Designing a minibinder against an AadA C-terminal domain protein

The target was an adenylyltransferase AadA C-terminal domain-containing protein from Paenibacillus algorifonticola.

Target sequence: MKSILYDVQHASTDIIETPMYISLNLCRVLFYLREGAVSSKKEGGDWGMQALPSEYRPIIQHCLNEYSGSEDSTALNREKLTDFADYMLSEINKINRIAMD

Starting design: GMSLAEAREILYEAIQEIRRELREGKITKGEAAEKIIEEAKKKGVKDRAIIINLALNLVDDDDLTPEEREEIRRVLKEALQ

Backbone model:
């Protein structure tokens, strides 16, 4: 049985070290789980900008800018990154729990 | 349960080999997704979200064709039923 606490702490650690890759890949995973889409990191981030709570848009936009090689990146707040990872994993785990039923 | 970091560590050598085969053009992206799913299951990685994460990260490409997307989608659907 999978629990909602599975991996939360490890994803929160991973996102601090490689925020752009982890953030966009979480978007891609959730996009697949919710909508069946196989997406690139750019497409996953674009989806996240539209589909996720607006409080996470600055993180997602920052990651999209860095991924594209656009202008300088402002350092992301560690606590906000952890909050984003926690939110995304919670949403992913909700879908996994339902699917197991 | 197993974390994503733990799964990546267990699967490190498989991931590197599959990435090499992709770079060399020896396998398609769908075949790469299939291989990592098989290796993950063989090593006891059962979490659907972890498997999806590993597969999608492995085959990430801004230029995925519709054919590649459908192949990868089919592989994920069949493997995770």
């Amino acid at each position: 049985m999978k629990s909602i606490l599975y991996d939360v702490q490890h994803a929160s650690t991973d996102i601090i070290e490689t925020p752009m890759y982890i953030s966009l890949n979480l978007c891609r995973v959730l996009f697949y789980l919710r909508e069946g889409a196989v997406s690139s990191k750019k497409e996953g981030g674009d989806w996240g900008m539209q589909a996720l709570p607006s409080e996470y848009r600055p993180i997602i936009q920052h990651c999209l800018n860095e991924y594209s090689g656009s202008e300088d990146s402002t350092a992301l707040n560690r606590e906000k990154l952890t909050d984003f990872a926690d939110y995304m994993l919670s949403e992913i785990n909700k879908i996994n729990r339902i699917a197991m039923d | 349960g197993m974390s994503l970091a733990e799964a990546r560590e267990i699967l490190y050598e498989a991931i590197q080999e599959i990435r090499r085969e992709l770079r060399e053009g020896k396998i398609t992206k769908g075949e790469a997704a299939e291989k990592i799913i098989e290796e993950a299951k063989k090593k006891g990685v059962k979490d659907r979200a972890i498997i999806i994460n590993l597969a999608l990260n492995l085959v990430d490409d801004d230029d995925l064709t519709p054919e590649e997307r459908e192949e990868i989608r089919r592989v994920l659907k069949e493997a995770l039923q």

The 81-residue helical minibinder sat with its third and fourth helices against the target. Binder I52 and L76 met a hydrophobic patch around target Y32, while binder D60 and R69 formed salt bridges, the former with target R28 and K41, the latter with E43. Near the binder's N-terminus, S3 hydrogen-bonded to target H10. All structures and outcomes here were predicted by computation, and none was measured. Each mutant was compared with the working design, the best up to that point.

1. The first mutant combined A49S, I52E, L56M and D62M. A49 had grazed target V29, I92 and N96; I52 lay against V29, Y32 and L33; L56 met R28; and D62 hydrogen-bonded to Y67. It ranked far worse, with no reliable binding pose. Placing a charge in the hydrophobic patch was a plausible cause, but the mutations were not separated.

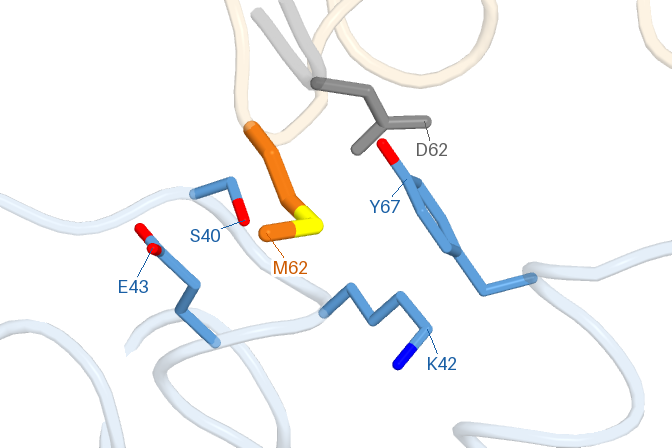
D62M beside target S40, K42, E43 and Y67, with the old side chain gray, the new one orange and target residues blue. Dashes in these pictures mark polar contacts in a single prediction; the text goes by what most predictions agree on, which may be fewer bonds.

2. K46Y, D47N, R73L and L76R came together. K46 had no lasting target contact, D47 sat near the like-charged target D7, R73 hydrogen-bonded to the backbone of target G36, and L76 rested on target Y32. The result ranked far worse and could not be placed confidently. Lost hydrogen bonding and lost hydrophobic contact could both have contributed.

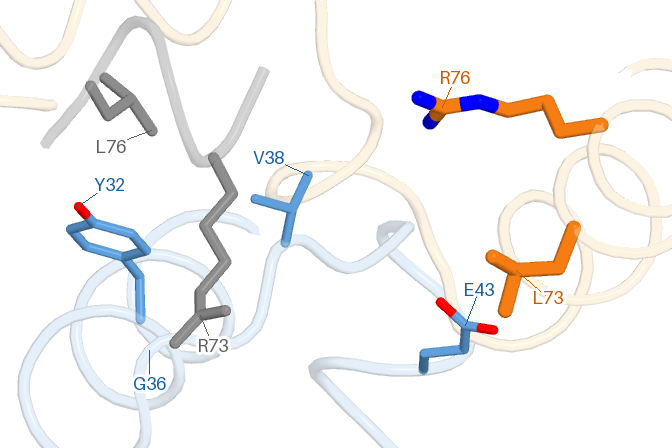
L76R and R73L, laid onto the earlier design's pose, with target Y32, G36, V38 and E43.

3. A5N replaced a first-helix alanine that only brushed target D14. This mutant ranked better and became the working design. The new amide hydrogen-bonded to target D14 and E17, while binder L4 and R8 gained contacts with target Y21. The longer side chain probably helped seat the first helix.

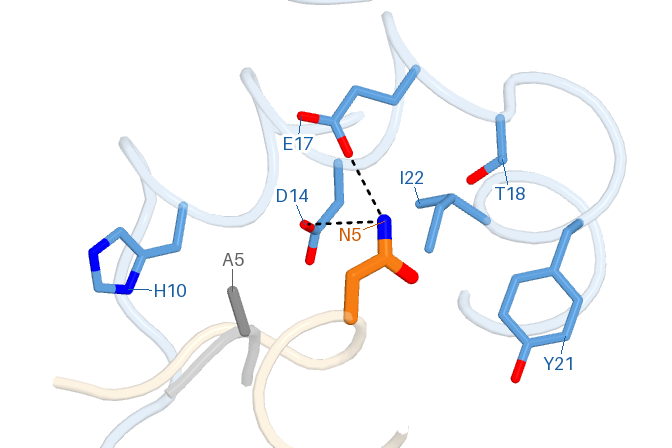
A5N with target H10, D14, E17, T18, Y21 and I22.

4. R69T changed the fourth-helix arginine that bridged to target E43 and hydrogen-bonded to the V38 backbone. It ranked far worse, and no dependable pose emerged. Threonine is short and uncharged, so it presumably could not replace these links.

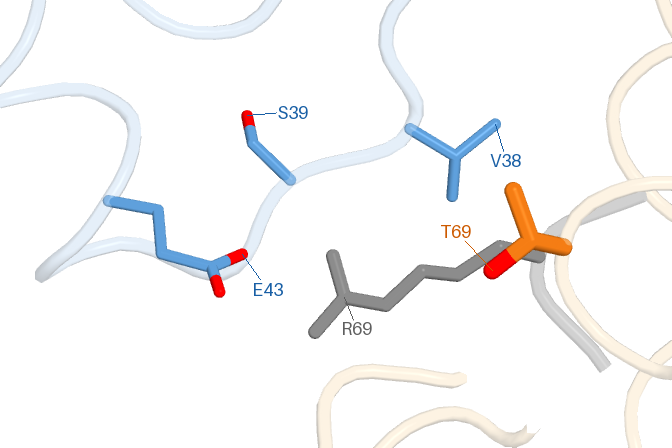
R69T, laid onto the earlier design's pose, with target V38, S39 and E43.

5. D47N was tried alone. In the working design, this loop aspartate lay along target I4, L5 and Y6 and hydrogen-bonded to their stretch of backbone. The mutant ranked worse. Asparagine made only a glancing contact with target N96, suggesting that the carboxylate had suited the backbone NH groups in this pose.

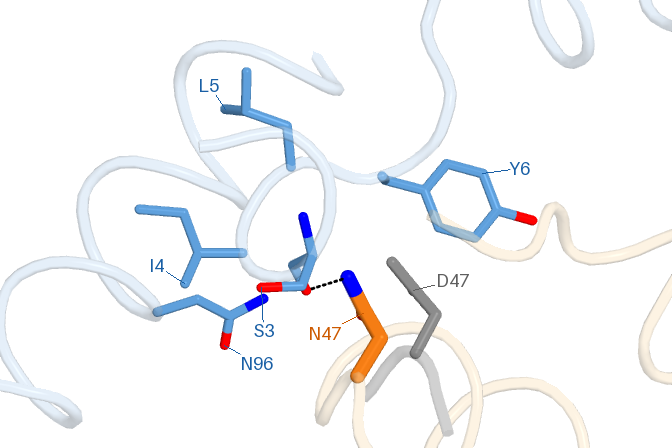
D47N with target S3, I4, L5, Y6 and N96.

6. N5H put an imidazole in place of the amide bonded to target D14 and E17. The ranking was worse. Histidine found no steady partner, and binder L4 and R8 lost their packing against target Y21. The stiff ring may have fitted poorly, unseating the helix.

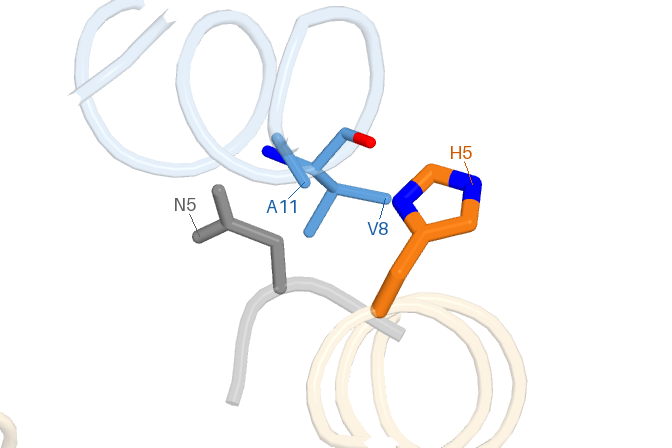
N5H with target V8 and A11, the old binder laid onto the new pose.

7. I52F enlarged the third-helix residue nestled among target V29, Y32 and L33. It ranked worse. Phenylalanine kept V29 and L33 but lost Y32, and the binder shifted, giving up contacts near its N-terminus. The patch seemed sensitive to shape as well as hydrophobicity.

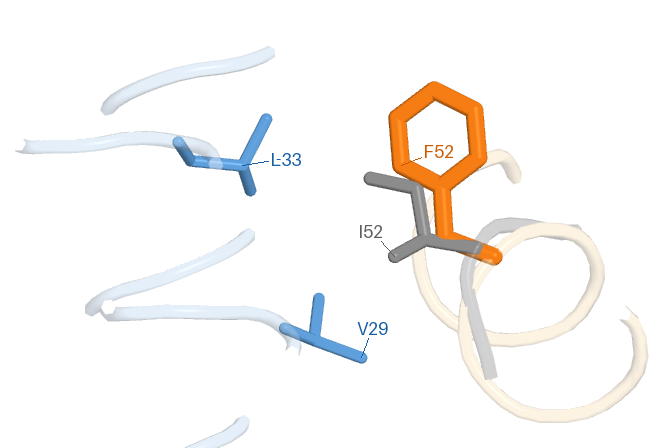
I52F with target V29 and L33, the old binder laid onto the new pose.

8. R48D reversed the charge of a third-helix residue that leaned on and hydrogen-bonded to target N96. This ranked worse. Aspartate scarcely reached N96, probably because it lacks arginine's length, and binder R8 lost its hydrogen bond to target Y21.

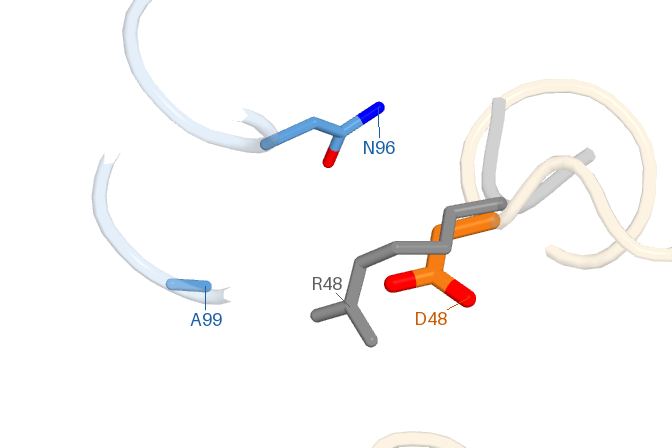
R48D with target N96 and A99.

9. R73I altered a fourth-helix arginine that, in this working design, only skimmed target Y32, G36 and V38. The mutant ranked far worse and had no trustworthy pose. Such light contacts did not explain so large a fall.

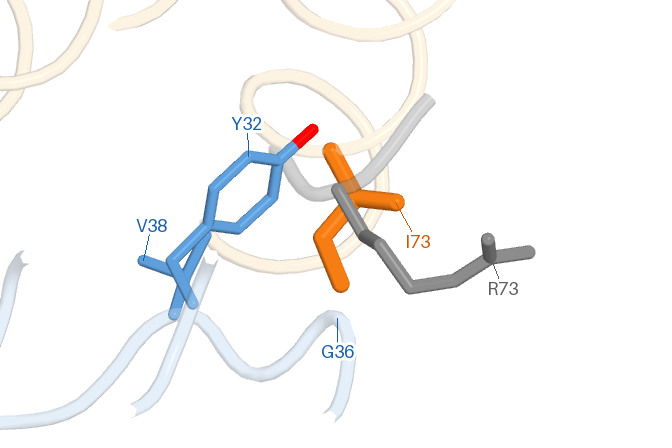
R73I with target Y32, G36 and V38.

10. L4F changed a first-helix leucine that touched target Y6 and Y21 and bonded through its backbone to D14. It ranked far better and was carried forward. The ring settled against target I22, L26 and V29, and binder E6 and N53 gained hydrogen bonds to target H10 and N25, respectively. The larger side chain probably filled a hydrophobic surface that leucine had not reached.

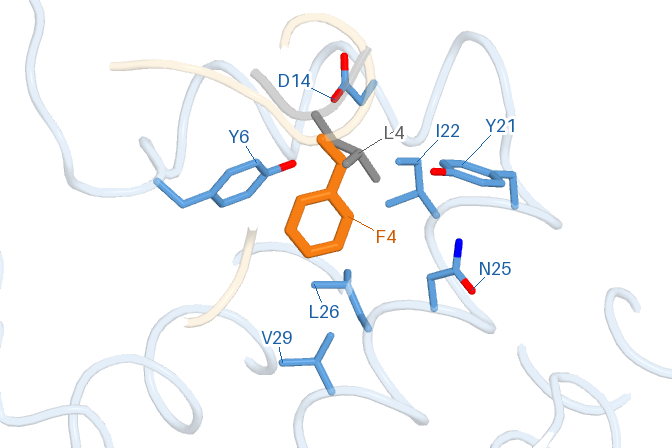
L4F with target Y6, D14, Y21, I22, N25, L26 and V29.

11. E6K reversed the charge of the glutamate hydrogen-bonded to target H10. The ranking was about the same, and the working design was kept. Lysine lay against target Y6 instead, perhaps offsetting the lost bond and other lost first-helix contacts.

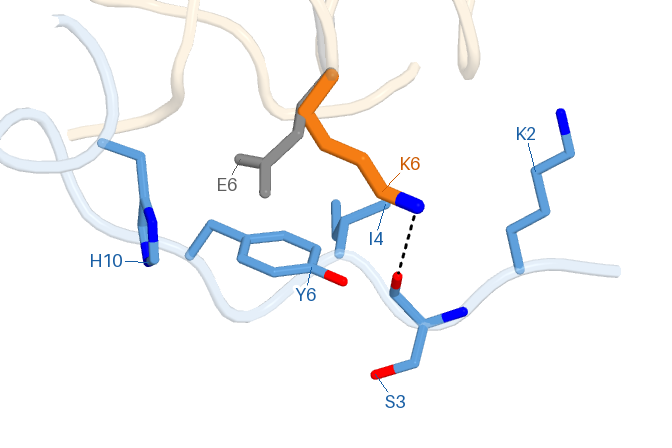
E6K with target K2, S3, I4, Y6 and H10.

12. N5M, R8E, L58V and D62R were combined. N5 had hydrogen-bonded to target D14 and T18, R8 to Y21, and D62 to S40 and Y67, while L58 had no regular contact. The mutant ranked better and became the working design. M5 spread across target D14, Y21 and I22, E8 preserved the bond to Y21, and R62 both bonded to and leaned on Y67; V58 stayed out of contact. Broader packing may have helped, though no single mutation could be credited.

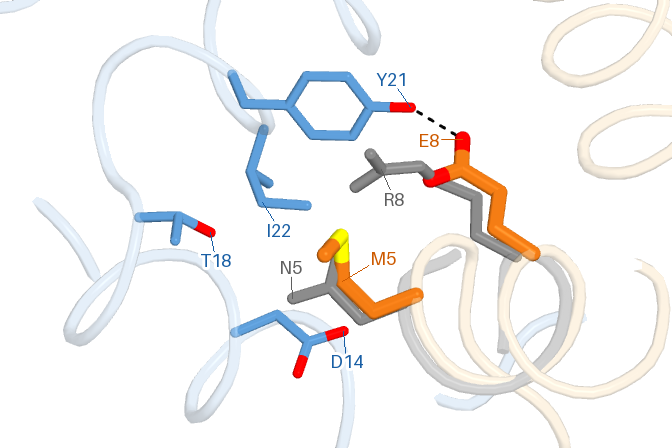
N5M and R8E with target D14, T18, Y21 and I22.

13. D61F replaced a loop aspartate that touched target S40, formed a salt bridge with K41, and hydrogen-bonded to the K41 backbone and Y67. It ranked far worse. Phenylalanine rested on target V38, S39 and S40, but packing apparently could not make up for the carboxylate's polar network.

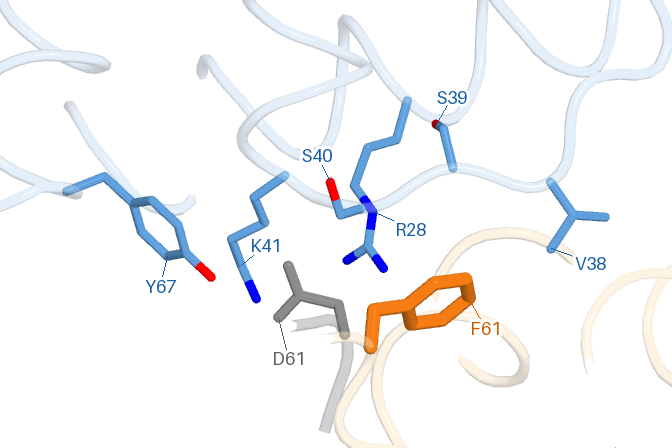
D61F with target R28, V38, S39, S40, K41 and Y67.

14. This mutant carried S3N, F4D, L64I and R69A. S3 had met target H10 and D14, F4 had covered I22, N25, L26 and V29, L64 had brushed V38, and R69 had engaged V38 and E43. It ranked worse. The pose moved, and of the mutated residues only A69 still touched the target, at V38. Losing the aromatic ring and the salt bridge were both likely costs, but their shares were unknown.

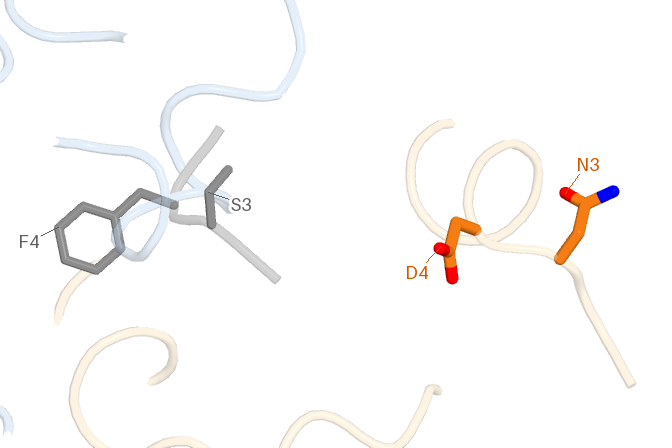
F4D and S3N, the old binder laid onto the new pose, with no target residue near enough to draw.

15. A49L enlarged a third-helix alanine in faint contact with target V29, I92 and N96. The outcome was a far worse ranking. Leucine reached target Y6 and I92, but binder F4, M5 and R48 lost their packing against target V29, I22 and N96, respectively. The added bulk probably pushed these neighbours out of place.

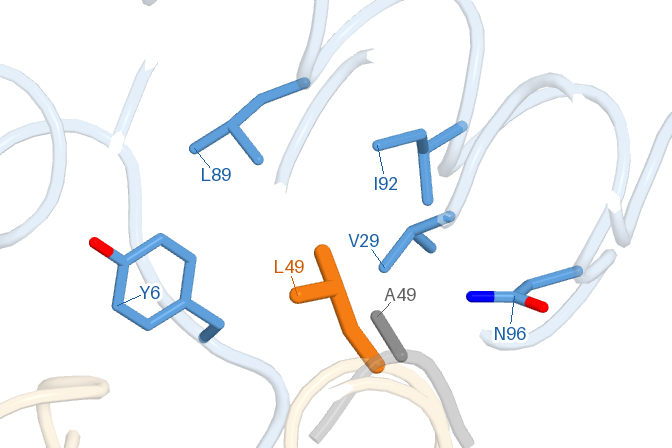
A49L with target Y6, V29, L89, I92 and N96.

16. G1M, D47N, I52V and R73I were made together. G1 had bonded through its backbone to target D7 and H10, D47 now only grazed Y6, I52 occupied the V29, Y32 and L33 patch, and R73 bonded to the G36 backbone. The mutant ranked far worse. The hydrogen bonds at binder positions 1 and 73 vanished, V52 fell short of target L33, and binder R48 lost its bond to target N96. D47N and R73I had each hurt alone in an earlier design, so the smaller valine could not simply be blamed.

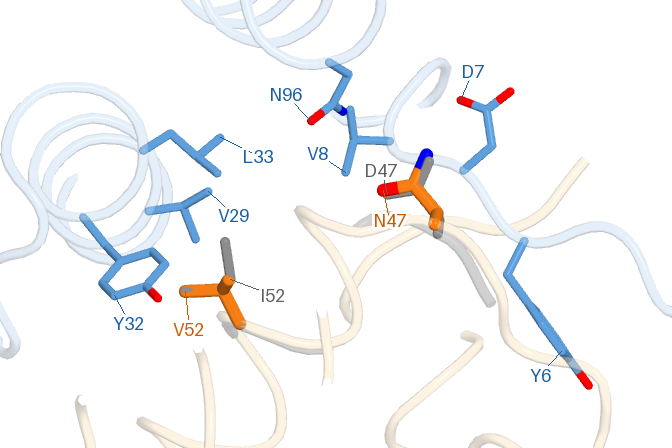
I52V and D47N with target Y6, D7, V8, V29, Y32, L33 and N96.

17. D47G removed the side chain that lightly touched target Y6. It ranked level with the working design, which was retained. Glycine hardly met target D7, but the backbones of binder R48 and A49 gained hydrogen bonds to it. With its earlier bonds already gone, the aspartate seemed dispensable, or a more flexible loop compensated.

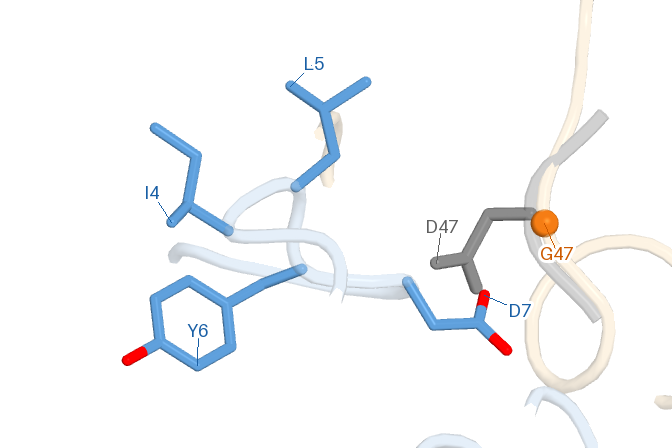
D47G with target I4, L5, Y6 and D7.

The best design overall was mutant 12, which differed from the start by L4F, A5M, R8E, L58V and D62R. It ranked far better than the starting design, and its interface was predicted with confidence.

Final design: GMSFMEAEEILYEAIQEIRRELREGKITKGEAAEKIIEEAKKKGVKDRAIIINLALNVVDDRDLTPEEREEIRRVLKEALQ

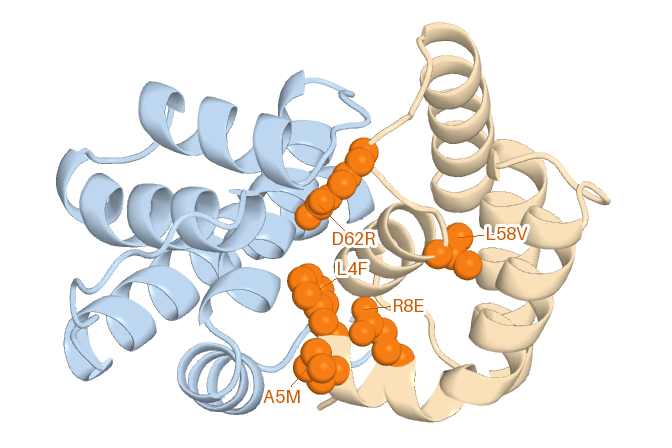
The final complex, with the target pale blue, the binder pale orange and side chains that differ from the start as orange spheres.

The predictions favored a hydrophobic centre with well-matched side chains: phenylalanine at binder position 4 against target I22, L26 and V29, isoleucine at 52 against target V29, Y32 and L33, and a small alanine at 49. Methionine at 5 and leucine at 76 added packing against target Y21 and Y32, respectively, though neither was tested alone.

Around that centre, the models favored polar side chains with the right reach and charge: binder D61 for target K41 and Y67, binder R69 for target E43 and the V38 backbone, and binder R48 for target N96. Binder R73, near target G36, was also worth keeping, for less clear reasons. Binder position 6 tolerated a charge reversal, and 47 tolerated glycine. The predictions argued against extra bulk at 49 or 52, histidine at 5, asparagine at 47, and trading the charged contacts at the rim for short or hydrophobic side chains.